Scientist: The target is the hydrogenase transcriptional regulatory protein hupR1 from Gimesia chilikensis, or possibly one domain of it: MNWLILLVDDDPLILKSIRGALRPLEQTGTQIWSCHSAKEAIQILEESPIDLIISDENMGEMKGTELLSWVSGHSPETRRIILTGDHSLSPLIDSHSPAGVDAYLTKPFKNQDVLSIVVWLMTN

The starting design is a 71-residue minibinder: PSEAEKREFAKGLNPRELKIFDWMEALRAPNPLELELIREGVDALEGVDPKLYRFYRRAYREHEPEVARAQ

This is the structural model for those sequences.
């Protein structure tokens, strides 16, 4: 499986953890790129076709859901995942759930869970 | 699993399942004894496709070192 996956998070430890979980895909020809901001992610997406973007929700100047809303308009074929650290339910959070997010990954995550959701999403 | 067993199993796969089968074969082909990386791929199949998971879970067990099972 030869996908191009973009990881967007300002925490280098999270980027390393996700890349580590995706080693079985990277081993077989999937490419994994990373960047540290929504601005960098947009620049990359304007120049390269990305198969999957995984973005942290909270990146300072732009939220991950705002980034992925832009992605859904610019590159609707790009699959979209949000990383989130909070499972607390709120009516405001539900009322602001964006169209165009394909899945959520919750922190802390296991390698198995990351790999499973990526393979499932990219093969369905 | 032998090459004949893999060919027979692959006959029963739809196009989606065949993509995943091909991935697992590509993961195992360079070093079928690299058990940790292969196990990570097999474990992920549990959430992806039960038929492929069962096939490769059995294959993974056949290659597991006896010492690792003894404990």
């Amino acid at each position: 499986m030869n996908w191009l996956i973009l990881l967007v998070d300002d925490d280098p430890l999270i980027l390393k953890s996700i890349r580590g979980a995706l080693r079985p895909l990277e081993q077989t020809g999937t490419q994994i790129w990373s960047c540290h901001s929504a601005k960098e992610a947009i620049q990359i997406l304007e120049e390269s076709p990305i198969d999957l973007i995984i973005s942290d929700e909270n990146m300072g100047e732009m939220k991950g859901t705002e980034l992925l809303s832009w992605v859904s308009g610019h590159s609707p074929e790009t699959r979209r995942i949000i990383l989130t650290g909070d499972h607390s339910l709120s009516p405001l959070i539900d009322s602001h759930s964006p169209a165009g997010v394909d899945a959520y990954l919750t922190k802390p995550f296991k390698n198995q869970d990351v790999l499973s959701i990526v393979v499932w999403l990219m093969t369905n | 699993p032998s090459e004949a067993e893999k060919r027979e199993f692959a006959k029963g796969l739809n196009p989606r399942e065949l993509k995943i089968f091909d991935w697992m074969e590509a993961l195992r082909a360079p070093n079928p004894l690299e058990l940790e990386l292969i196990r990570e791929g097999v474990d992920a199949l549990e959430g992806v496709d039960p038929k492929l998971y069962r096939f490769y879970r059995r294959a993974y067990r056949e290659h597991e070192p006896e010492v690792a099972r003894a404990q």

How does it sit?

Colleague: All structures and binding effects here are computed, not measured. The binder uses its second and third helices. From the second, Trp23 lies against the target's Met1, Pro24, Leu25, Thr28, Leu115 and Val119, flanked by the binder's Arg16, Ile20 and Leu27. From the third, Leu37 meets target Arg23, Pro24 and Gln27, while Asp43, Ala44 and Val48 follow the target helix running through Gln112 and Val119.

Scientist: Binder Leu27 rests on target Pro24, Gln27 and Thr28. Is the L27K variant worth pursuing?

Colleague: No, it is predicted to bind far worse, with no reliable placement on the target. Lysine probably brings an unpartnered charge into a spot that suits nonpolar packing.

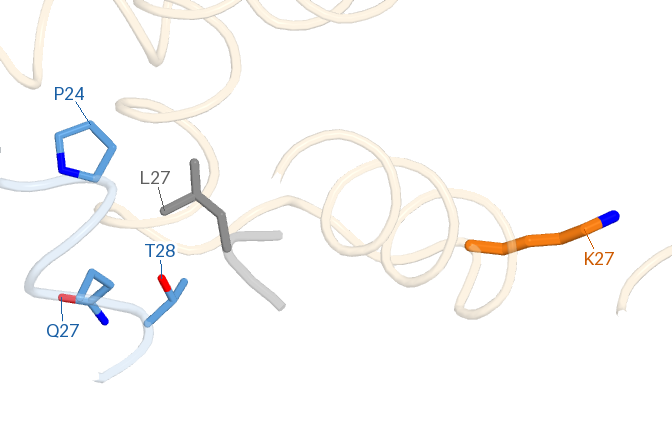
L27K overlaid on the earlier pose, with the old side chain gray, the new one orange, and target Pro24, Gln27 and Thr28 blue. Here and below, any dashes link polar atoms that lie close in one sampled model; only those that persist from model to model count as bonds in the text.

Scientist: I'm thinking about K19I, in the binder's second helix, where Lys19 just grazes target Met1. Worth it?

Colleague: Probably not; binding is predicted to fall sharply, and the pose becomes uncertain. So faint a contact doesn't explain the loss.

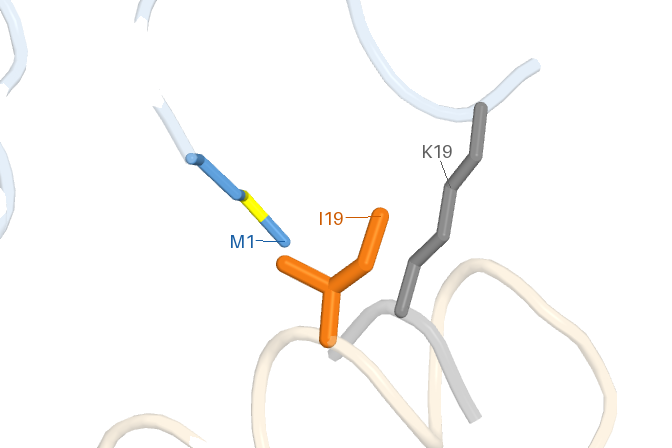
K19I overlaid on the earlier pose, beside target Met1.

Scientist: Glu34, in a binder loop, brushes target Arg23. Would you expect E34K to destabilise the complex?

Colleague: Yes, the complex is predicted to be less stable. Lys34 skims target Gln27 instead, and binder Ile20 loses its packing against target Met1. A positive charge may be unwelcome near the arginine.

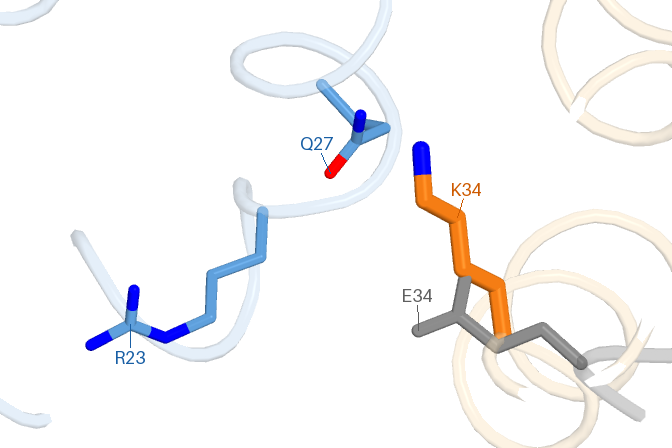
E34K with target Arg23 and Gln27.

Scientist: Should I prioritize I20Y, L27T, E40H and A44Y together? Besides Leu27, that replaces binder Ile20, which sits on target Met1 and Thr123; Glu40, which grazes Pro24, Asn111 and Leu115; and Ala44, which meets Leu115 and hydrogen-bonds through its backbone to Ser116.

Colleague: No, deprioritize it; predicted binding falls steeply, and no convincing arrangement emerges. Tyrosine may be too bulky for alanine's place, but no single mutation can be blamed.

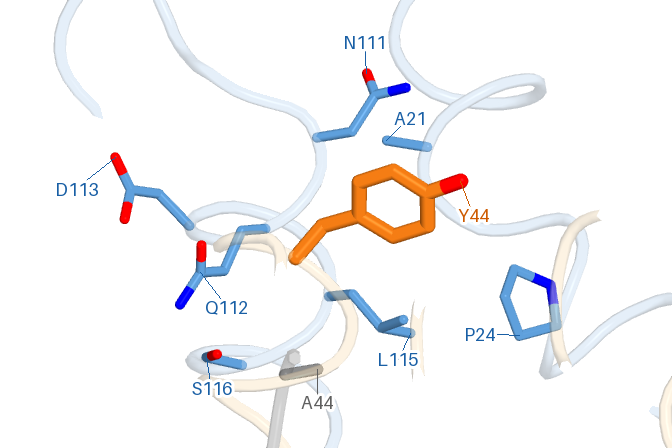
A44Y overlaid on the earlier pose, with target residues including Gln112, Leu115 and Ser116.

Scientist: Phe9, in the binder's first helix, has no lasting target contact. Is the binder improved by F9I?

Colleague: It appears not; modelled binding is much worse, with no dependable pose. Contacts don't explain this, though the ring may support the binder's own fold.

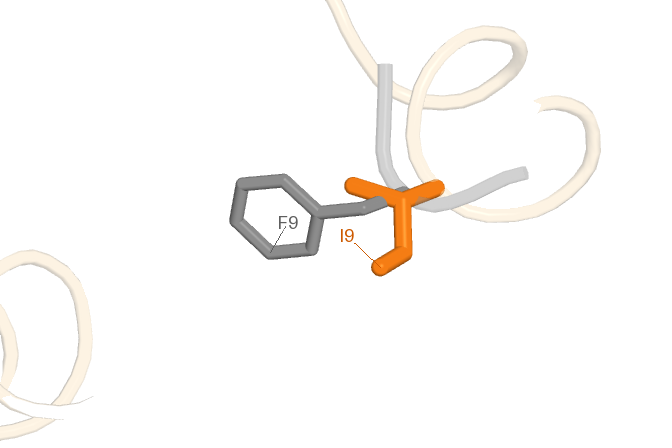
F9I overlaid on the earlier pose, with no target residue close enough to draw.

Scientist: Binder Glu40, in the third helix, only skirts target Pro24, Asn111 and Leu115. Frankly, is E40R bad news?

Colleague: Yes, predicted binding suffers badly, and the binder has no clear placement. A longer, positive side chain might be repelled by nearby target Arg23.

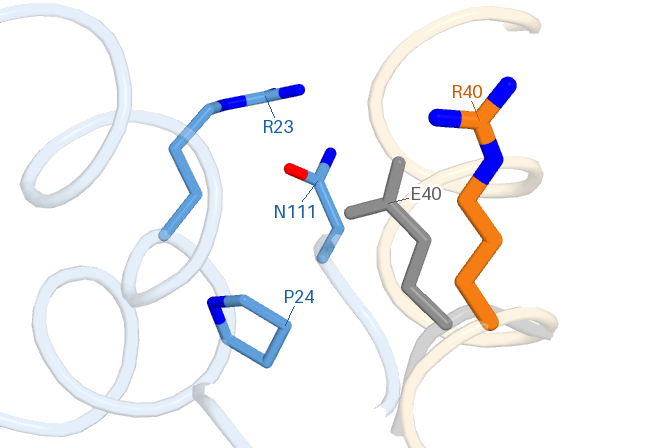
E40R overlaid on the earlier pose, with target Arg23, Pro24 and Asn111.

Scientist: Binder Arg16 lies against target Thr123 and Asn124, hydrogen-bonding to the threonine's backbone and to the asparagine. Is R16Q worth pursuing?

Colleague: No, it is expected to bind far worse, and its pose is unresolved. Glutamine can donate hydrogen bonds, but probably lacks the reach or charge this end of the target favors.

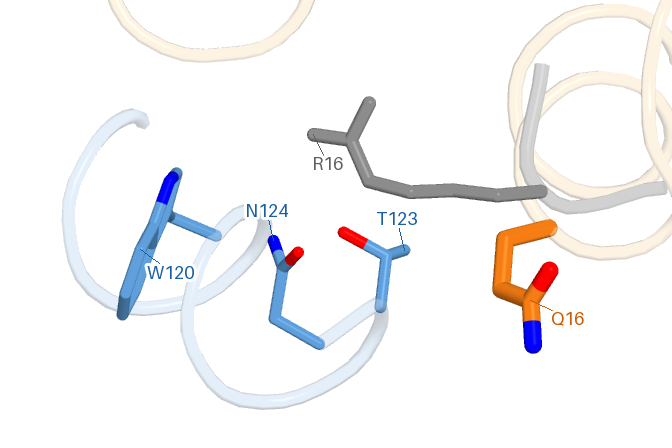
R16Q with target Trp120, Thr123 and Asn124.

Scientist: Binder Trp23 covers that largely nonpolar patch and hydrogen-bonds to target Thr28 and the Pro24 backbone. Is W23N worth a try?

Colleague: Probably not; a large drop in binding is predicted, without a trustworthy pose. Small, polar asparagine presumably cannot replace the broad indole ring.

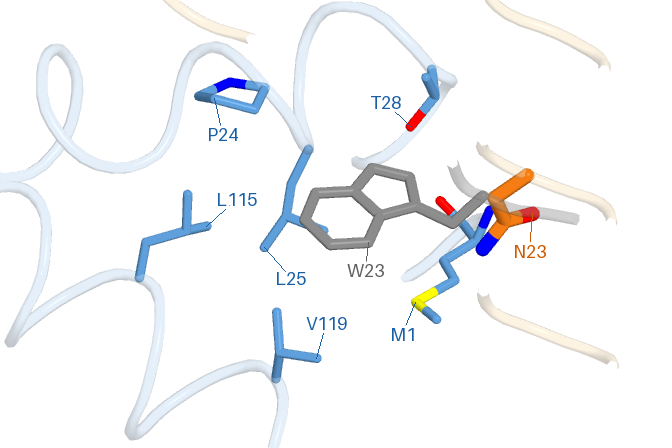
W23N overlaid on the earlier pose, with target Met1, Pro24, Leu25, Thr28, Leu115 and Val119.

Scientist: Back to binder Arg16 and its bonds to target Thr123 and Asn124. Would R16D destabilise the complex?

Colleague: Yes, severely, according to the prediction, which settles on no pose. Aspartate, like glutamine, is shorter and lacks a positive charge, again suggesting that reach or charge matters.

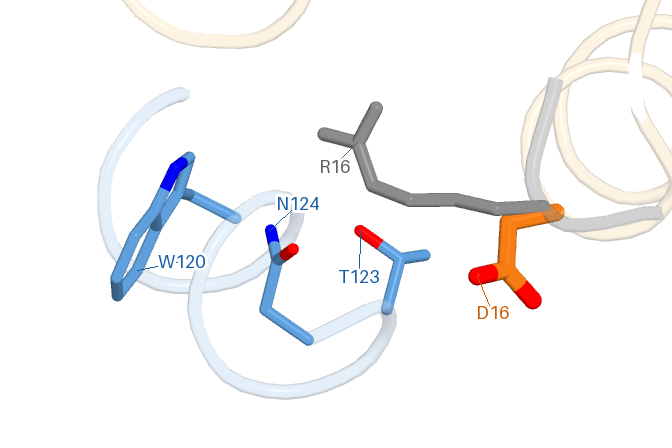
R16D overlaid on the earlier pose, with target Trp120, Thr123 and Asn124.

Scientist: Should I prioritize E34D, where the binder's loop glutamate lightly touches target Arg23?

Colleague: Yes, predicted binding rises, and this becomes the best design so far. Asp34 still only brushes Arg23, so contacts don't explain the gain. Unlike lysine, it keeps the negative charge, perhaps better positioned on a shorter side chain.

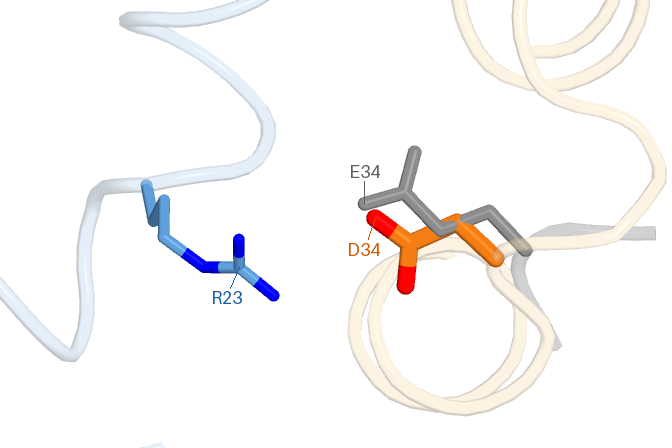
E34D with target Arg23.

Scientist: Is that design improved by A4E, E5D, P15R and G47P together? Binder Ala4 and Glu5, in the first helix, and Pro15, in the second, make no consistent target contact. Gly47, in the third, grazes target Ser116 and Trp120.

Colleague: It appears not; computed binding worsens greatly, and the placement is uncertain. Proline could distort the third helix, but the mutations' effects can't be separated.

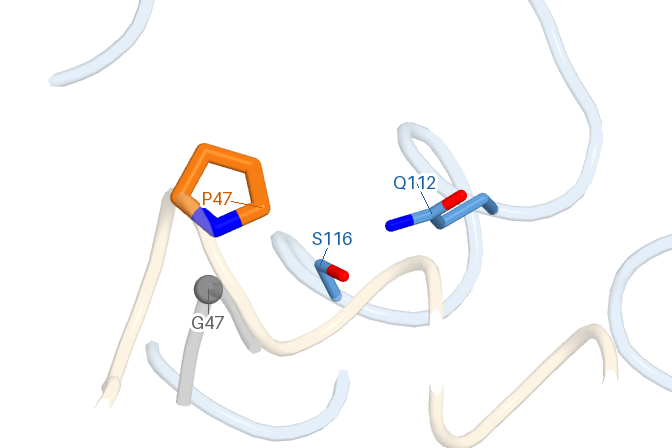
G47P overlaid on the earlier pose, with target Gln112 and Ser116.

Scientist: Binder Glu40 now skims target Arg23, Pro24 and Leu115. Is E40D bad news for binding?

Colleague: No, the prediction is about neutral, so Glu40 stays. Aspartate lightly touches target Pro24, Asn111 and Leu115. With either acid tolerated and arginine disfavored, charge may matter more than exact length.

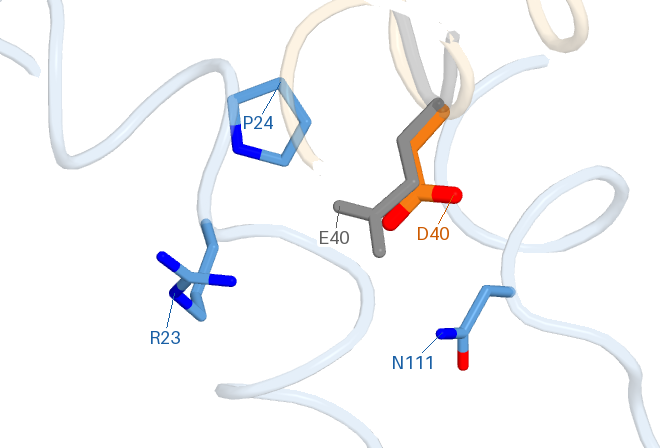
E40D with target Arg23, Pro24 and Asn111.

Scientist: Arg28, in the binder's second helix, has no persistent target contact. Is R28F worth pursuing?

Colleague: Yes, it is predicted to bind better, and joins E34D in the best design so far. Phe28 has no persistent contact either, but binder Ala26 now rests on target Thr28, while binder Asp43 loses its packing against Gln112. The benefit seems indirect, perhaps through how the binder's helices settle.

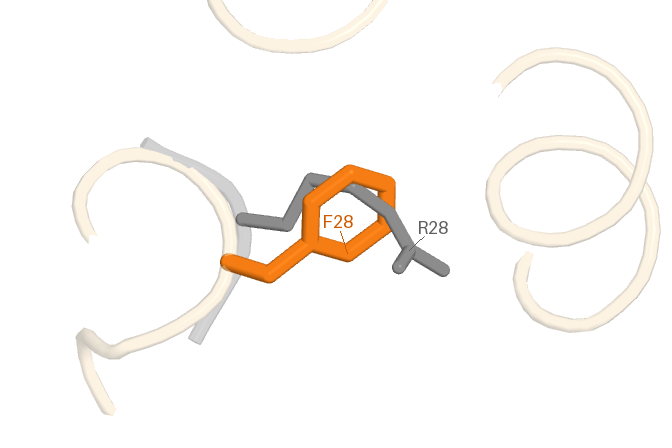
R28F, with no target residue close enough to draw.

Scientist: I'm thinking about A26E, at that binder alanine on target Thr28. Worth it?

Colleague: Not for binding; little change is expected, and the variant isn't kept. Glutamate also lies against Thr28, apparently adding little to what alanine offers.

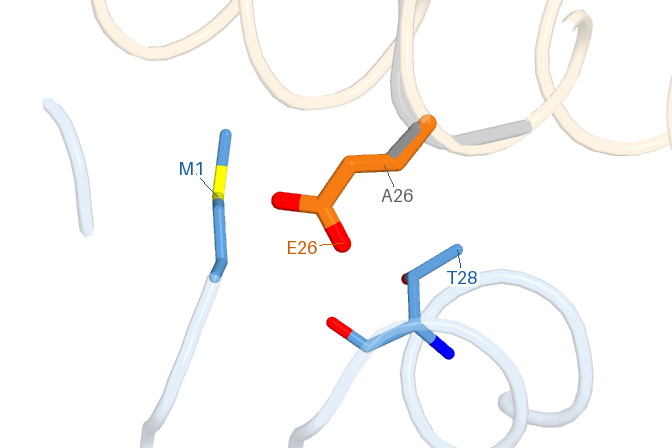
A26E with target Met1 and Thr28.

Scientist: Would A26E combined with P30L, N31H and E64A destabilise the complex? Binder Ala26 meets target Thr28, but Pro30 ending the second helix, Asn31 in the following loop and Glu64 in the fourth helix lack regular target contacts.

Colleague: No, the complex is predicted to be stabilised, and all four enter the best design so far. His31 lies against target Gln27 and hydrogen-bonds to its backbone. Leu30 grazes Gln27, Glu26 stays on Thr28, and Ala64 makes no lasting contact. The histidine is a plausible contributor, and A26E alone changes little, but nothing isolates the source of the gain.

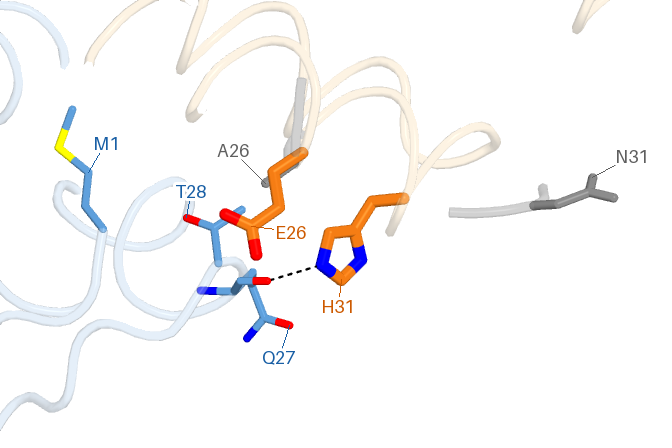
A26E and N31H with target Met1, Gln27 and Thr28.

Scientist: Binder Glu46, in the third helix, hydrogen-bonds to target Gln112 in this design. Should I prioritize E46L?

Colleague: No particular reason to; predicted binding is about the same, so Glu46 stays. Leucine only brushes Gln112, suggesting that the hydrogen bond contributes little overall.

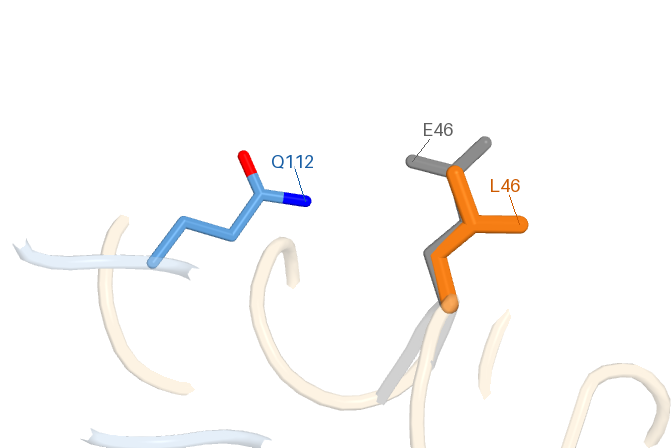
E46L with target Gln112.

Scientist: Which design comes out best overall?

Colleague: The one carrying A26E, R28F, P30L, N31H, E34D and E64A. Its interface is confidently modelled, and it is predicted to bind far better than the start: PSEAEKREFAKGLNPRELKIFDWMEELFALHPLDLELIREGVDALEGVDPKLYRFYRRAYREHAPEVARAQ

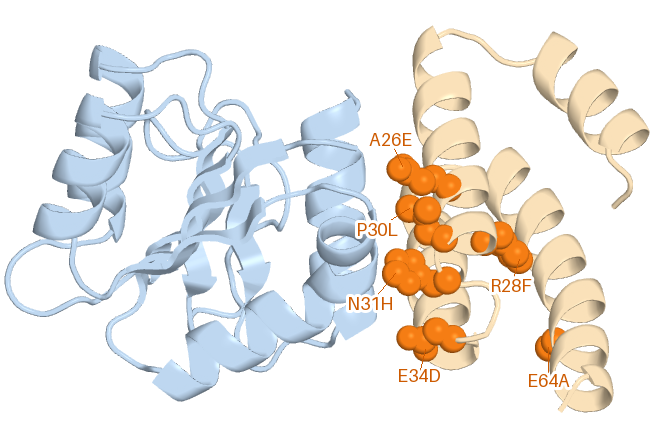
The whole final complex, with the target pale blue, the binder pale orange, and side chains that differ from the start as orange spheres.

Scientist: So what does this target want from a binder?

Colleague: The predictions favor a nonpolar centre: a large ring that can hydrogen-bond at binder Trp23, with Leu27 beside it on target Pro24 and Thr28. Binder Ile20, Leu37, Ala44 and Val48 extend that surface, though none is varied alone. At one edge, they favor the long, positive Arg16 reaching target Thr123 and Asn124.

Near target Arg23 they favor acids, with aspartate at binder position 34 and either acid at 40. Both Asp34 and Glu40 form salt bridges to it in the final model. Binder Phe28 is favored too, as is the group of mutations that brings His31 to target Gln27, while binder positions 26 and 46 look tolerant.

They disfavor positive charge at binder positions 27, 34 and 40, and shorter polar replacements for Arg16 or Trp23. They also disfavor isoleucine in place of Phe9 or Lys19, so having little contact with the target doesn't make a residue safe to change.